The target is the flagella basal body P-ring formation protein FlgA from Pseudomonadota: MKKRFLIFCLLVQSAAALAAAQDHQILHDTVTAFVRQQTAALPGTAKFQVEEIDQRIFLPACSKLEAFLPVGSQLLGKTSVGVRCAEAHGWSIFVPVSVKITVGLLINVRQLPAGHVLRDEDITSQTMEISQTGGMTDSKQVLGKVLRYSVGAGQVLREDMLRAPFTIVQGQTAQLIVQGGGFSVRSGGVALNNASEGQYVKVRKESGGVVGGLARAGGVVEVAP

The starting binder is a nanobody: QVQLAETGGGLVQPGGARTLSCAASESILRFNLMGWYRQAPGKPRELVAEISSEGATIYGDSLKGRFTISRDNAANTVNLQMNNLAPEDTALYYCNALRLLRGIWEQYWGQGTQVTVSS

Backbone model:
Amino acid sequence: MKKRFLIFCLLVQSAAALAAAQDHQILHDTVTAFVRQQTAALPGTAKFQVEEIDQRIFLPACSKLEAFLPVGSQLLGKTSVGVRCAEAHGWSIFVPVSVKITVGLLINVRQLPAGHVLRDEDITSQTMEISQTGGMTDSKQVLGKVLRYSVGAGQVLREDMLRAPFTIVQGQTAQLIVQGGGFSVRSGGVALNNASEGQYVKVRKESGGVVGGLARAGGVVEVAP
Amino acid sequence: QVQLAETGGGLVQPGGARTLSCAASESILRFNLMGWYRQAPGKPRELVAEISSEGATIYGDSLKGRFTISRDNAANTVNLQMNNLAPEDTALYYCNALRLLRGIWEQYWGQGTQVTVSS
């Protein structure tokens, strides 16, 4: 079995210029190389199968084969890979493939409530076979993030389950900074709601008034002048 | 269970050369293909070079002529000689292996070795 993509041109030397048949192994090798290249761009480890081409199919030999993913198709799972002959009067064929990817996904080790801040002890990596994307793979991307909803033990963490940590917590003393017009004014107050970086937060000043601004790192609220 | 280990990365000056080596926990002859991929920050992983168990080679389109892949059966390694390195060659370089078992292609990766070409 050849392990490299080879384009083999069969020269027809009859006086009756008959078209040579396309070698099905070359088509199969073309699809295999394509799937390898496509899966190499994805995280995780791939296993895949390429179906044999029906021996009854006749296609004219081609010197320029191009593999492609059909419009609307995805690579993972049971799908098809197209091969076209990029010559004048060319042809196309679709070859069924099956692609599975195994990747270390982050899971909850126990049930965690909404609002919980993720720590090392809450998560572990579990190697899983996937046919769809969406699971988180890097603990650095989730540590310190906050759960939007309660999640069960053993559930795969997904980005839509997480939000940025609060930089301002309700009841927290916050530093108000007003910048604009070439000046900066600092004062203090008590935050009236939780907020993550860039989110709106209301602060009750010591003077009694309420102002709103954007939450920033370090307990800071940036107020428009 | 297959383990691939890359060595040979590091800092190199523009125009310099470097050889990467990939050692496998099994005989390299048990794989249908072995090769090198690279991933620059913010970019997808791309093919650098691959070599079959029969010695046939393929190189990535942008790398022709500067890089050479070879196999050392006695050392059980697959090596990538990189010449005339430029800052755009800065990337994490991964060893990759592909094996056909019982009708299923199985792909394996090393953890990668960093090559940095100073500007």

Residues are numbered sequentially along each chain, not by an antibody scheme. All structures and effects on binding are computed, and none has been tested experimentally.

The site on FlgA is a helix carrying Thr32, Arg36, Thr39 and Ala40, followed by a short loop and a strand running from Thr45 to Val50. The binder's CDR3 lies along that strand, with Trp105 and Gln107 making main-chain hydrogen bonds to target Phe48 and Ala46, and Glu106 forming a salt bridge with target Lys47. On the helix, Arg36 is met by binder Leu33, Glu50, Asn96 and Leu98, while Ala40 sits against the nanobody's framework residues Tyr37 and Trp109.

## Trial 1: Glu50 and Trp105

With glutamine in place of Glu50 and serine in place of Trp105, the complex is predicted to be far less stable. Glutamine cannot keep the salt bridge to target Arg36, and serine is too small to cover target Thr32 and Phe48 as the indole does. The variant has no reliable placement on FlgA, and either loss could be responsible.

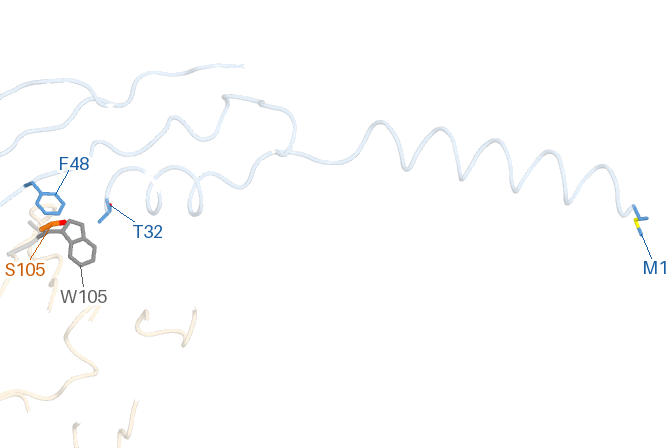
Serine in place of binder Trp105 near target Thr32 and Phe48, with the old side chain gray, the new one orange and target residues blue. Here and below, any dashes link polar atoms that lie close in one sampled model; the text goes by what most predictions agree on, which may be fewer bonds.

## Trial 2: Ile104

In the variant with proline in place of Ile104, predicted recognition of FlgA is far poorer. The isoleucine only grazes target Lys47, Phe48 and Gln49, yet the modelled binding mode becomes uncertain. The likely trouble is the backbone, which proline constrains right beside the stretch that pairs with the target strand.

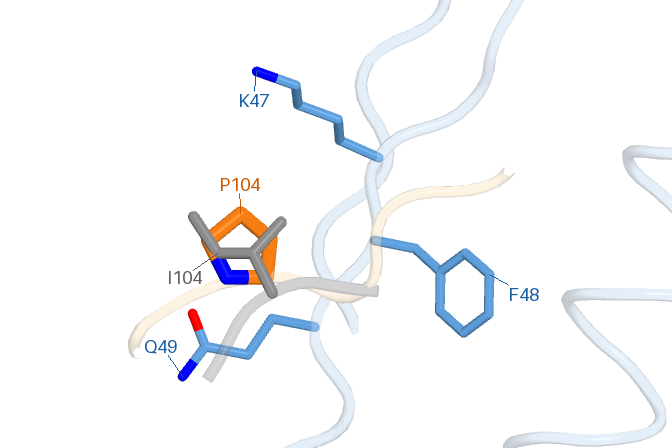
Proline in place of binder Ile104, with target Lys47, Phe48 and Gln49.

## Trial 3: Trp105

With glutamate in place of Trp105, FlgA is expected to be bound far worse than by the working design, and no dependable complex emerges. This swap stands alone, so the position clearly matters. A carboxylate is presumably a poor substitute for a broad ring against target Thr32 and Phe48, as it offers little nonpolar surface and is costly to bury.

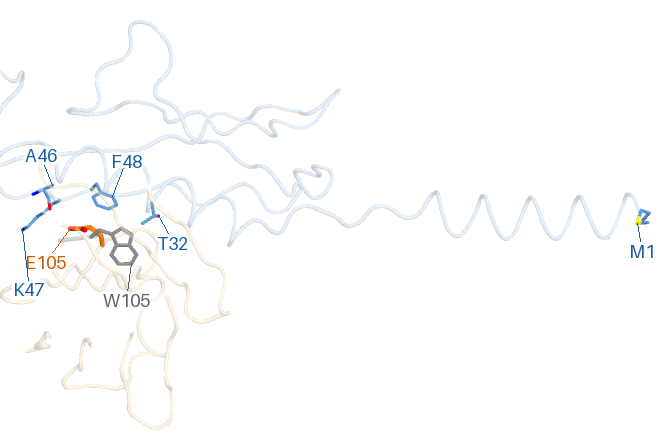
Glutamate in place of binder Trp105, with target Thr32 and Ala46 to Phe48.

## Trial 4: Ser53

The calculations indicate that isoleucine in place of Ser53 disfavors complex formation. Neither side chain keeps a steady hold on the target from this CDR2 position, so the contacts do not explain the loss.

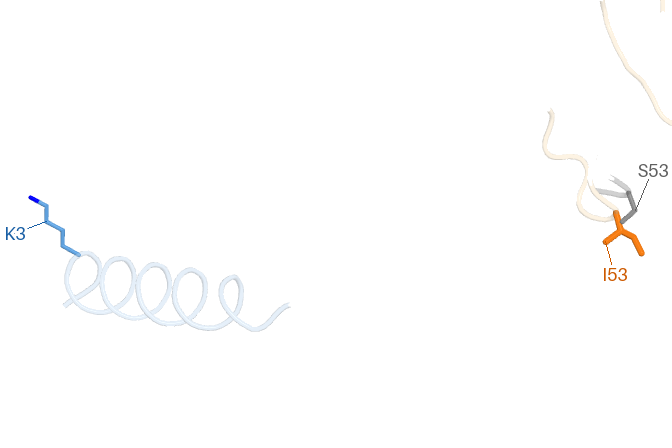
Isoleucine in place of binder Ser53, with target Lys3.

## Trial 5: Thr57 and Ile104

In this binder, tryptophan in place of Thr57 together with asparagine in place of Ile104 reduces predicted binding. The asparagine turns a glancing contact into packing and a hydrogen bond with target Gln49, while binder position 57 has no lasting contact before or after. An added hydrogen bond is evidently no guarantee of a gain, though we cannot tell which swap carries the cost.

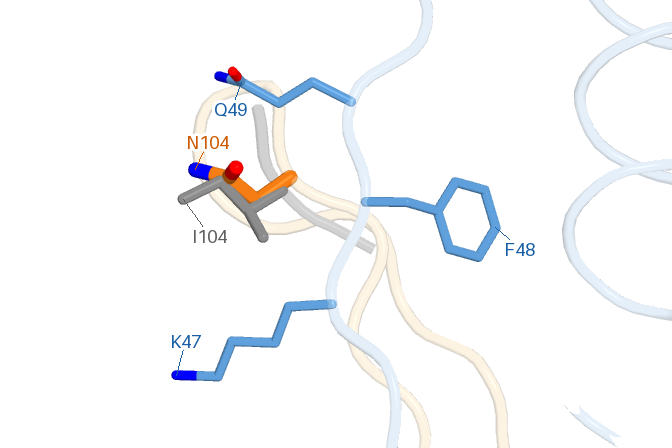
Asparagine in place of binder Ile104, with target Lys47, Phe48 and Gln49.

## Trial 6: Ile51 and Ser52

With tyrosine in place of Ile51 and glutamine in place of Ser52, the modelled complex is less stable. Neither position engages FlgA consistently in either design. The larger side chains might disturb the neighboring binder Glu50, but the contacts offer no evidence for that.

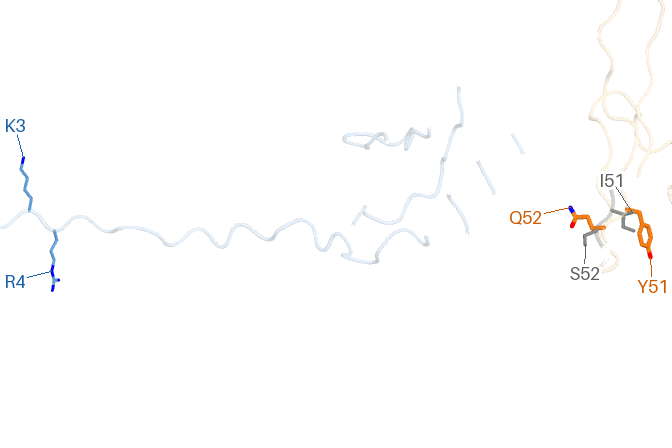
Tyrosine and glutamine in place of binder Ile51 and Ser52, with target Lys3 and Arg4.

## Trial 7: Ser52 and Leu100

In the variant with tyrosine in place of Ser52 and isoleucine in place of Leu100, computed recognition is far poorer. Neither original residue has a steady partner on FlgA, and the variant cannot be placed with confidence. A change in loop shape is possible, but the cause is unresolved. The starting nanobody remains the working design.

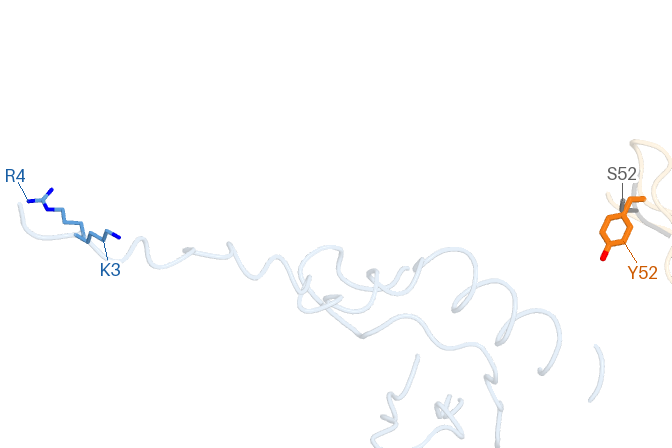
Tyrosine in place of binder Ser52, with target Lys3 and Arg4.

## Trial 8: Trp105 and Glu106

With tyrosine in place of Trp105 and aspartate in place of Glu106, FlgA is predicted to be bound better than by the working design. Tyrosine preserves the packing against target Thr32 and Phe48 and the main-chain bond to Phe48, and also reaches target His28. Aspartate keeps the salt bridge to target Lys47 on a shorter side chain. Elsewhere, binder Pro44 settles against target Ala41.

The pair seems to refine the fit while conserving the aromatic ring and the negative charge. Neither swap can take the credit alone, and both are carried forward.

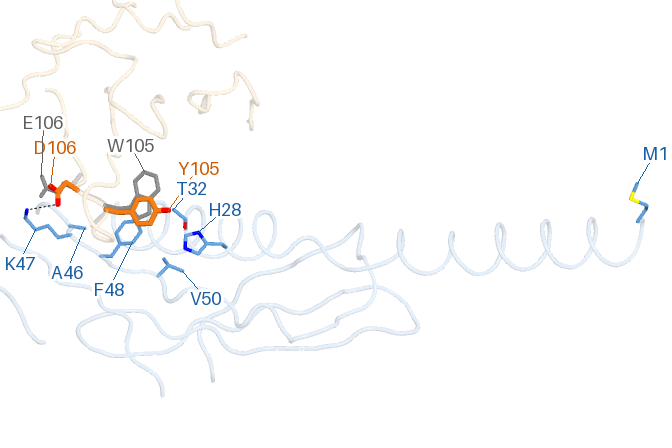
Tyrosine and aspartate in place of binder Trp105 and Glu106, with target His28, Thr32, Lys47 and Phe48.

## Trial 9: Gly103 and Tyr105

The calculations indicate that serine in place of Gly103 with glycine in place of Tyr105 strongly disfavors complex formation. The main-chain bond to target Phe48 survives, and the serine adds one to target Val50, but the ring's contacts with His28, Thr32 and Phe48 vanish. Binder Leu100 now touches target Thr32, and binder Gln107 shifts its packing from target Ala46 to Phe48. Extra strand pairing apparently cannot make up for the missing ring.

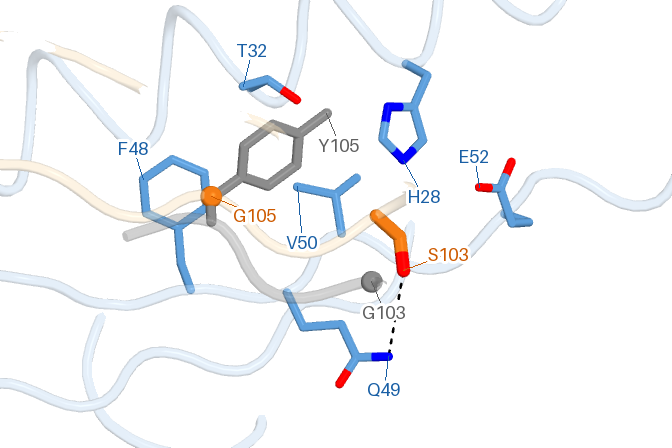
Serine and glycine in place of binder Gly103 and Tyr105, with target His28, Thr32, Phe48 and Val50.

## Trial 10: Leu98 and Tyr105

Here, methionine in place of Leu98 together with arginine in place of Tyr105 sharply reduces predicted binding. The leucine rests against target Arg36 and shares target Phe48 with the tyrosine, whereas the variant gives no trustworthy arrangement to inspect. Again trading the ring for a charge is a plausible cause, although methionine may contribute.

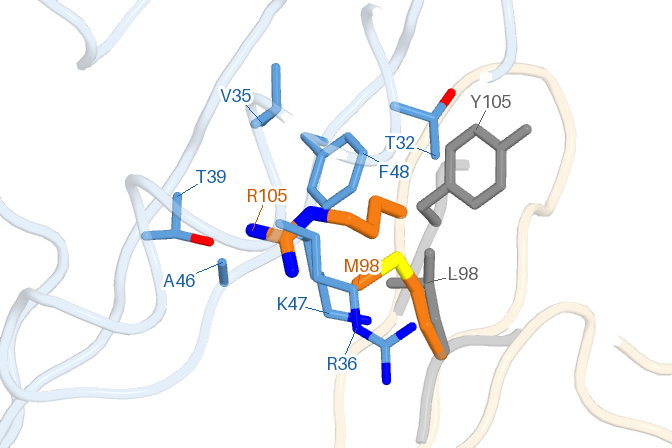
Methionine and arginine in place of binder Leu98 and Tyr105, laid onto the earlier design's pose, with target Thr32, Arg36 and Phe48.

## Trial 11: Leu98

With tyrosine in place of Leu98, the complex is predicted to be more stable. Like leucine, tyrosine lies against target Arg36 and Phe48, but it also hydrogen-bonds to the Arg36 backbone. Binder Ile104 gains packing against target Lys47, and the binder's Gln107 side chain bonds to the backbone of target Ala46, while binder Asn96 loses its hydrogen bond to Arg36.

The benefit probably comes from a ring that spans helix and strand, with a polar tip that finds a partner. This swap joins the working design.

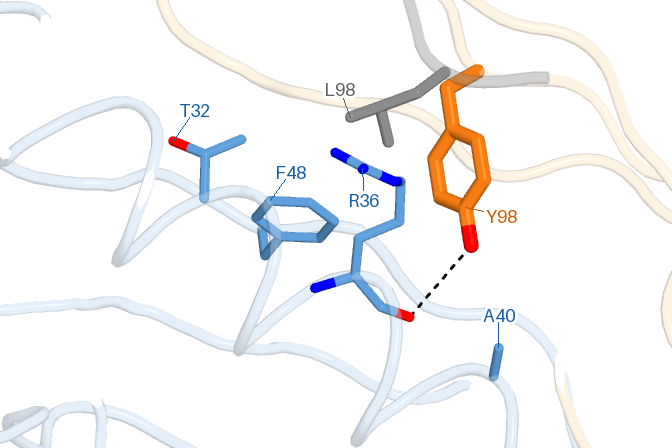
Tyrosine in place of binder Leu98, with target Thr32, Arg36, Ala40 and Phe48.

## Trial 12: Tyr105 and Gln107

In the variant with tryptophan in place of Tyr105 and glutamate in place of Gln107, predicted recognition is far poorer, and the binding geometry is left undefined. Tryptophan fits against target Thr32 and Phe48 in the starting design, so suspicion falls on glutamate, which replaces an amide bonded to the backbone of target Ala46. Tryptophan might, however, fit less well alongside binder Tyr98.

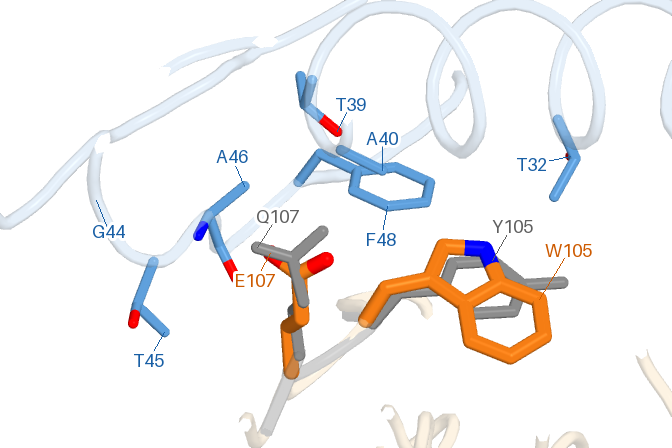
Tryptophan and glutamate in place of binder Tyr105 and Gln107, laid onto the earlier design's pose, with target Thr32, Ala46 and Phe48.

## Trial 13: Arg30 and Ser53

With asparagine in place of Arg30 and glycine in place of Ser53, FlgA is expected to be bound about as well as by the working design. Neither position makes a persistent target contact before or after, which is consistent with a neutral result. The swaps are not kept.

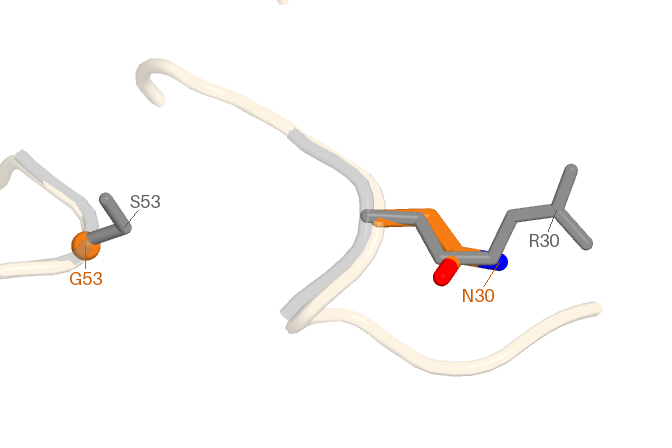
Asparagine and glycine in place of binder Arg30 and Ser53, with no target residue close enough to draw.

## Trial 14: Gln107

The calculations indicate that aspartate in place of Gln107 strongly disfavors complex formation. Glutamine nestles against target Ala46 and bonds to its backbone through both main chain and side chain, while the variant finds no convincing position. Aspartate is shorter, charged and unable to donate a side-chain hydrogen bond. Glutamate shares the last two properties, suggesting that this spot prefers a neutral amide to an acid.

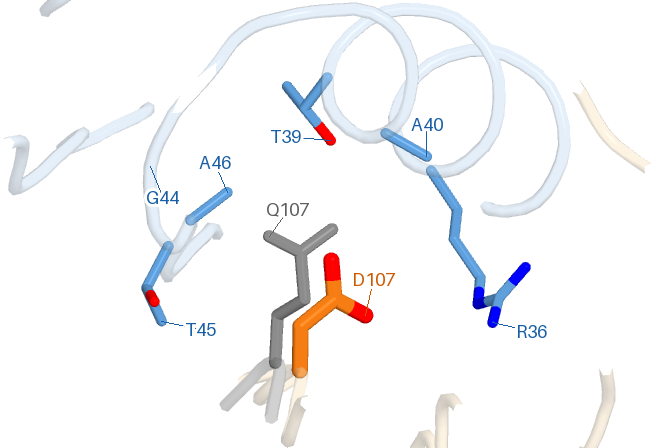
Aspartate in place of binder Gln107, with target Thr39, Ala40 and Gly44 to Ala46.

## Trial 15: Ile104

In this binder, leucine in place of Ile104 leaves predicted binding essentially unaltered. Leucine keeps the contacts with target Lys47 and Gln49 and adds Phe48, and binder Asp106 gains packing against Lys47. The two aliphatic side chains seem to serve about equally well, and isoleucine stays.

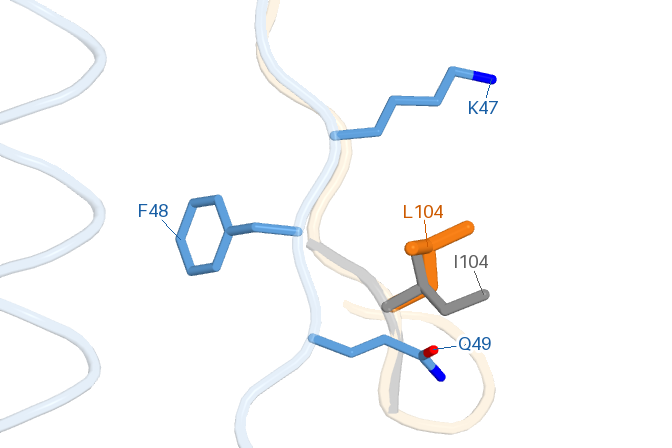
Leucine in place of binder Ile104, with target Lys47, Phe48 and Gln49.

## Trial 16: Tyr98 and Gly103

With tryptophan in place of Tyr98 and threonine in place of Gly103, the modelled complex is about equally stable. Tryptophan still covers target Arg36 and Phe48 but lacks the bond to the Arg36 backbone, while threonine touches and hydrogen-bonds to target Gln49. Binder Asp106 and Trp109 gain contacts with target Lys47 and Gly44, and binder Pro44 and Arg45 lose theirs with target Ala41 and Ala40. Gains and losses may simply cancel, and neither swap is kept.

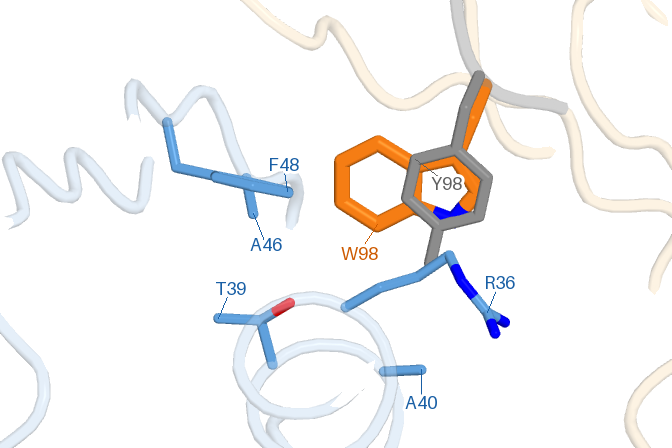
Tryptophan in place of binder Tyr98, with target Arg36, Thr39, Ala40 and Phe48.

## What FlgA wants from a binder

The best design is the one from trial 11, which carries Tyr98, Tyr105 and Asp106. It has a confidently modelled interface and is predicted to bind far better than the starting nanobody.

Its sequence is: QVQLAETGGGLVQPGGARTLSCAASESILRFNLMGWYRQAPGKPRELVAEISSEGATIYGDSLKGRFTISRDNAANTVNLQMNNLAPEDTALYYCNAYRLLRGIYDQYWGQGTQVTVSS

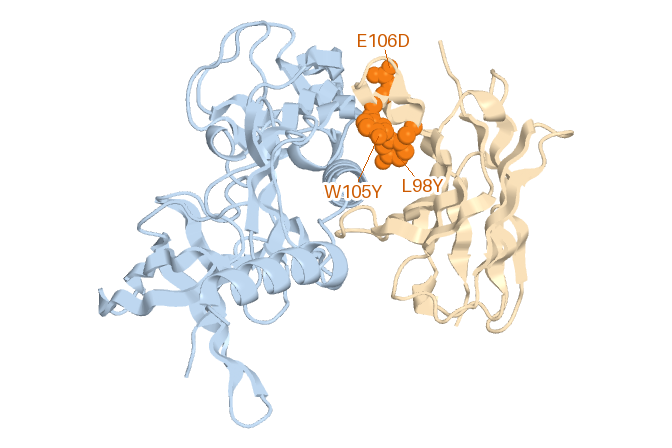
The whole final complex, with FlgA pale blue, the binder pale orange and the side chains that differ from the start as orange spheres.

The predictions favor a CDR3 that pairs with the target strand through the backbone of positions 105 and 107 and sets aromatic rings between that strand and the helix. Binder position 105 wants a ring against target Thr32 and Phe48. At position 98, tyrosine improves on leucine against target Arg36 and Phe48. Position 107 favors glutamine beside target Ala46, an acid at 106 pairs with target Lys47, and 104 accepts isoleucine or leucine.

Around this core, binder Leu33 and Glu50 hold target Arg36, and the framework's Tyr37, Pro44, Arg45 and Trp109 meet the target from Ala40 to Thr45, although no trial tests these individually.

The predictions argue against small or charged residues at binder position 105, acids at 107 and proline at 104. Every variant with bulkier side chains at CDR2 positions 51 to 53 or 57 is also predicted to bind worse, mostly in paired swaps, so a position without a target contact is not necessarily free to change.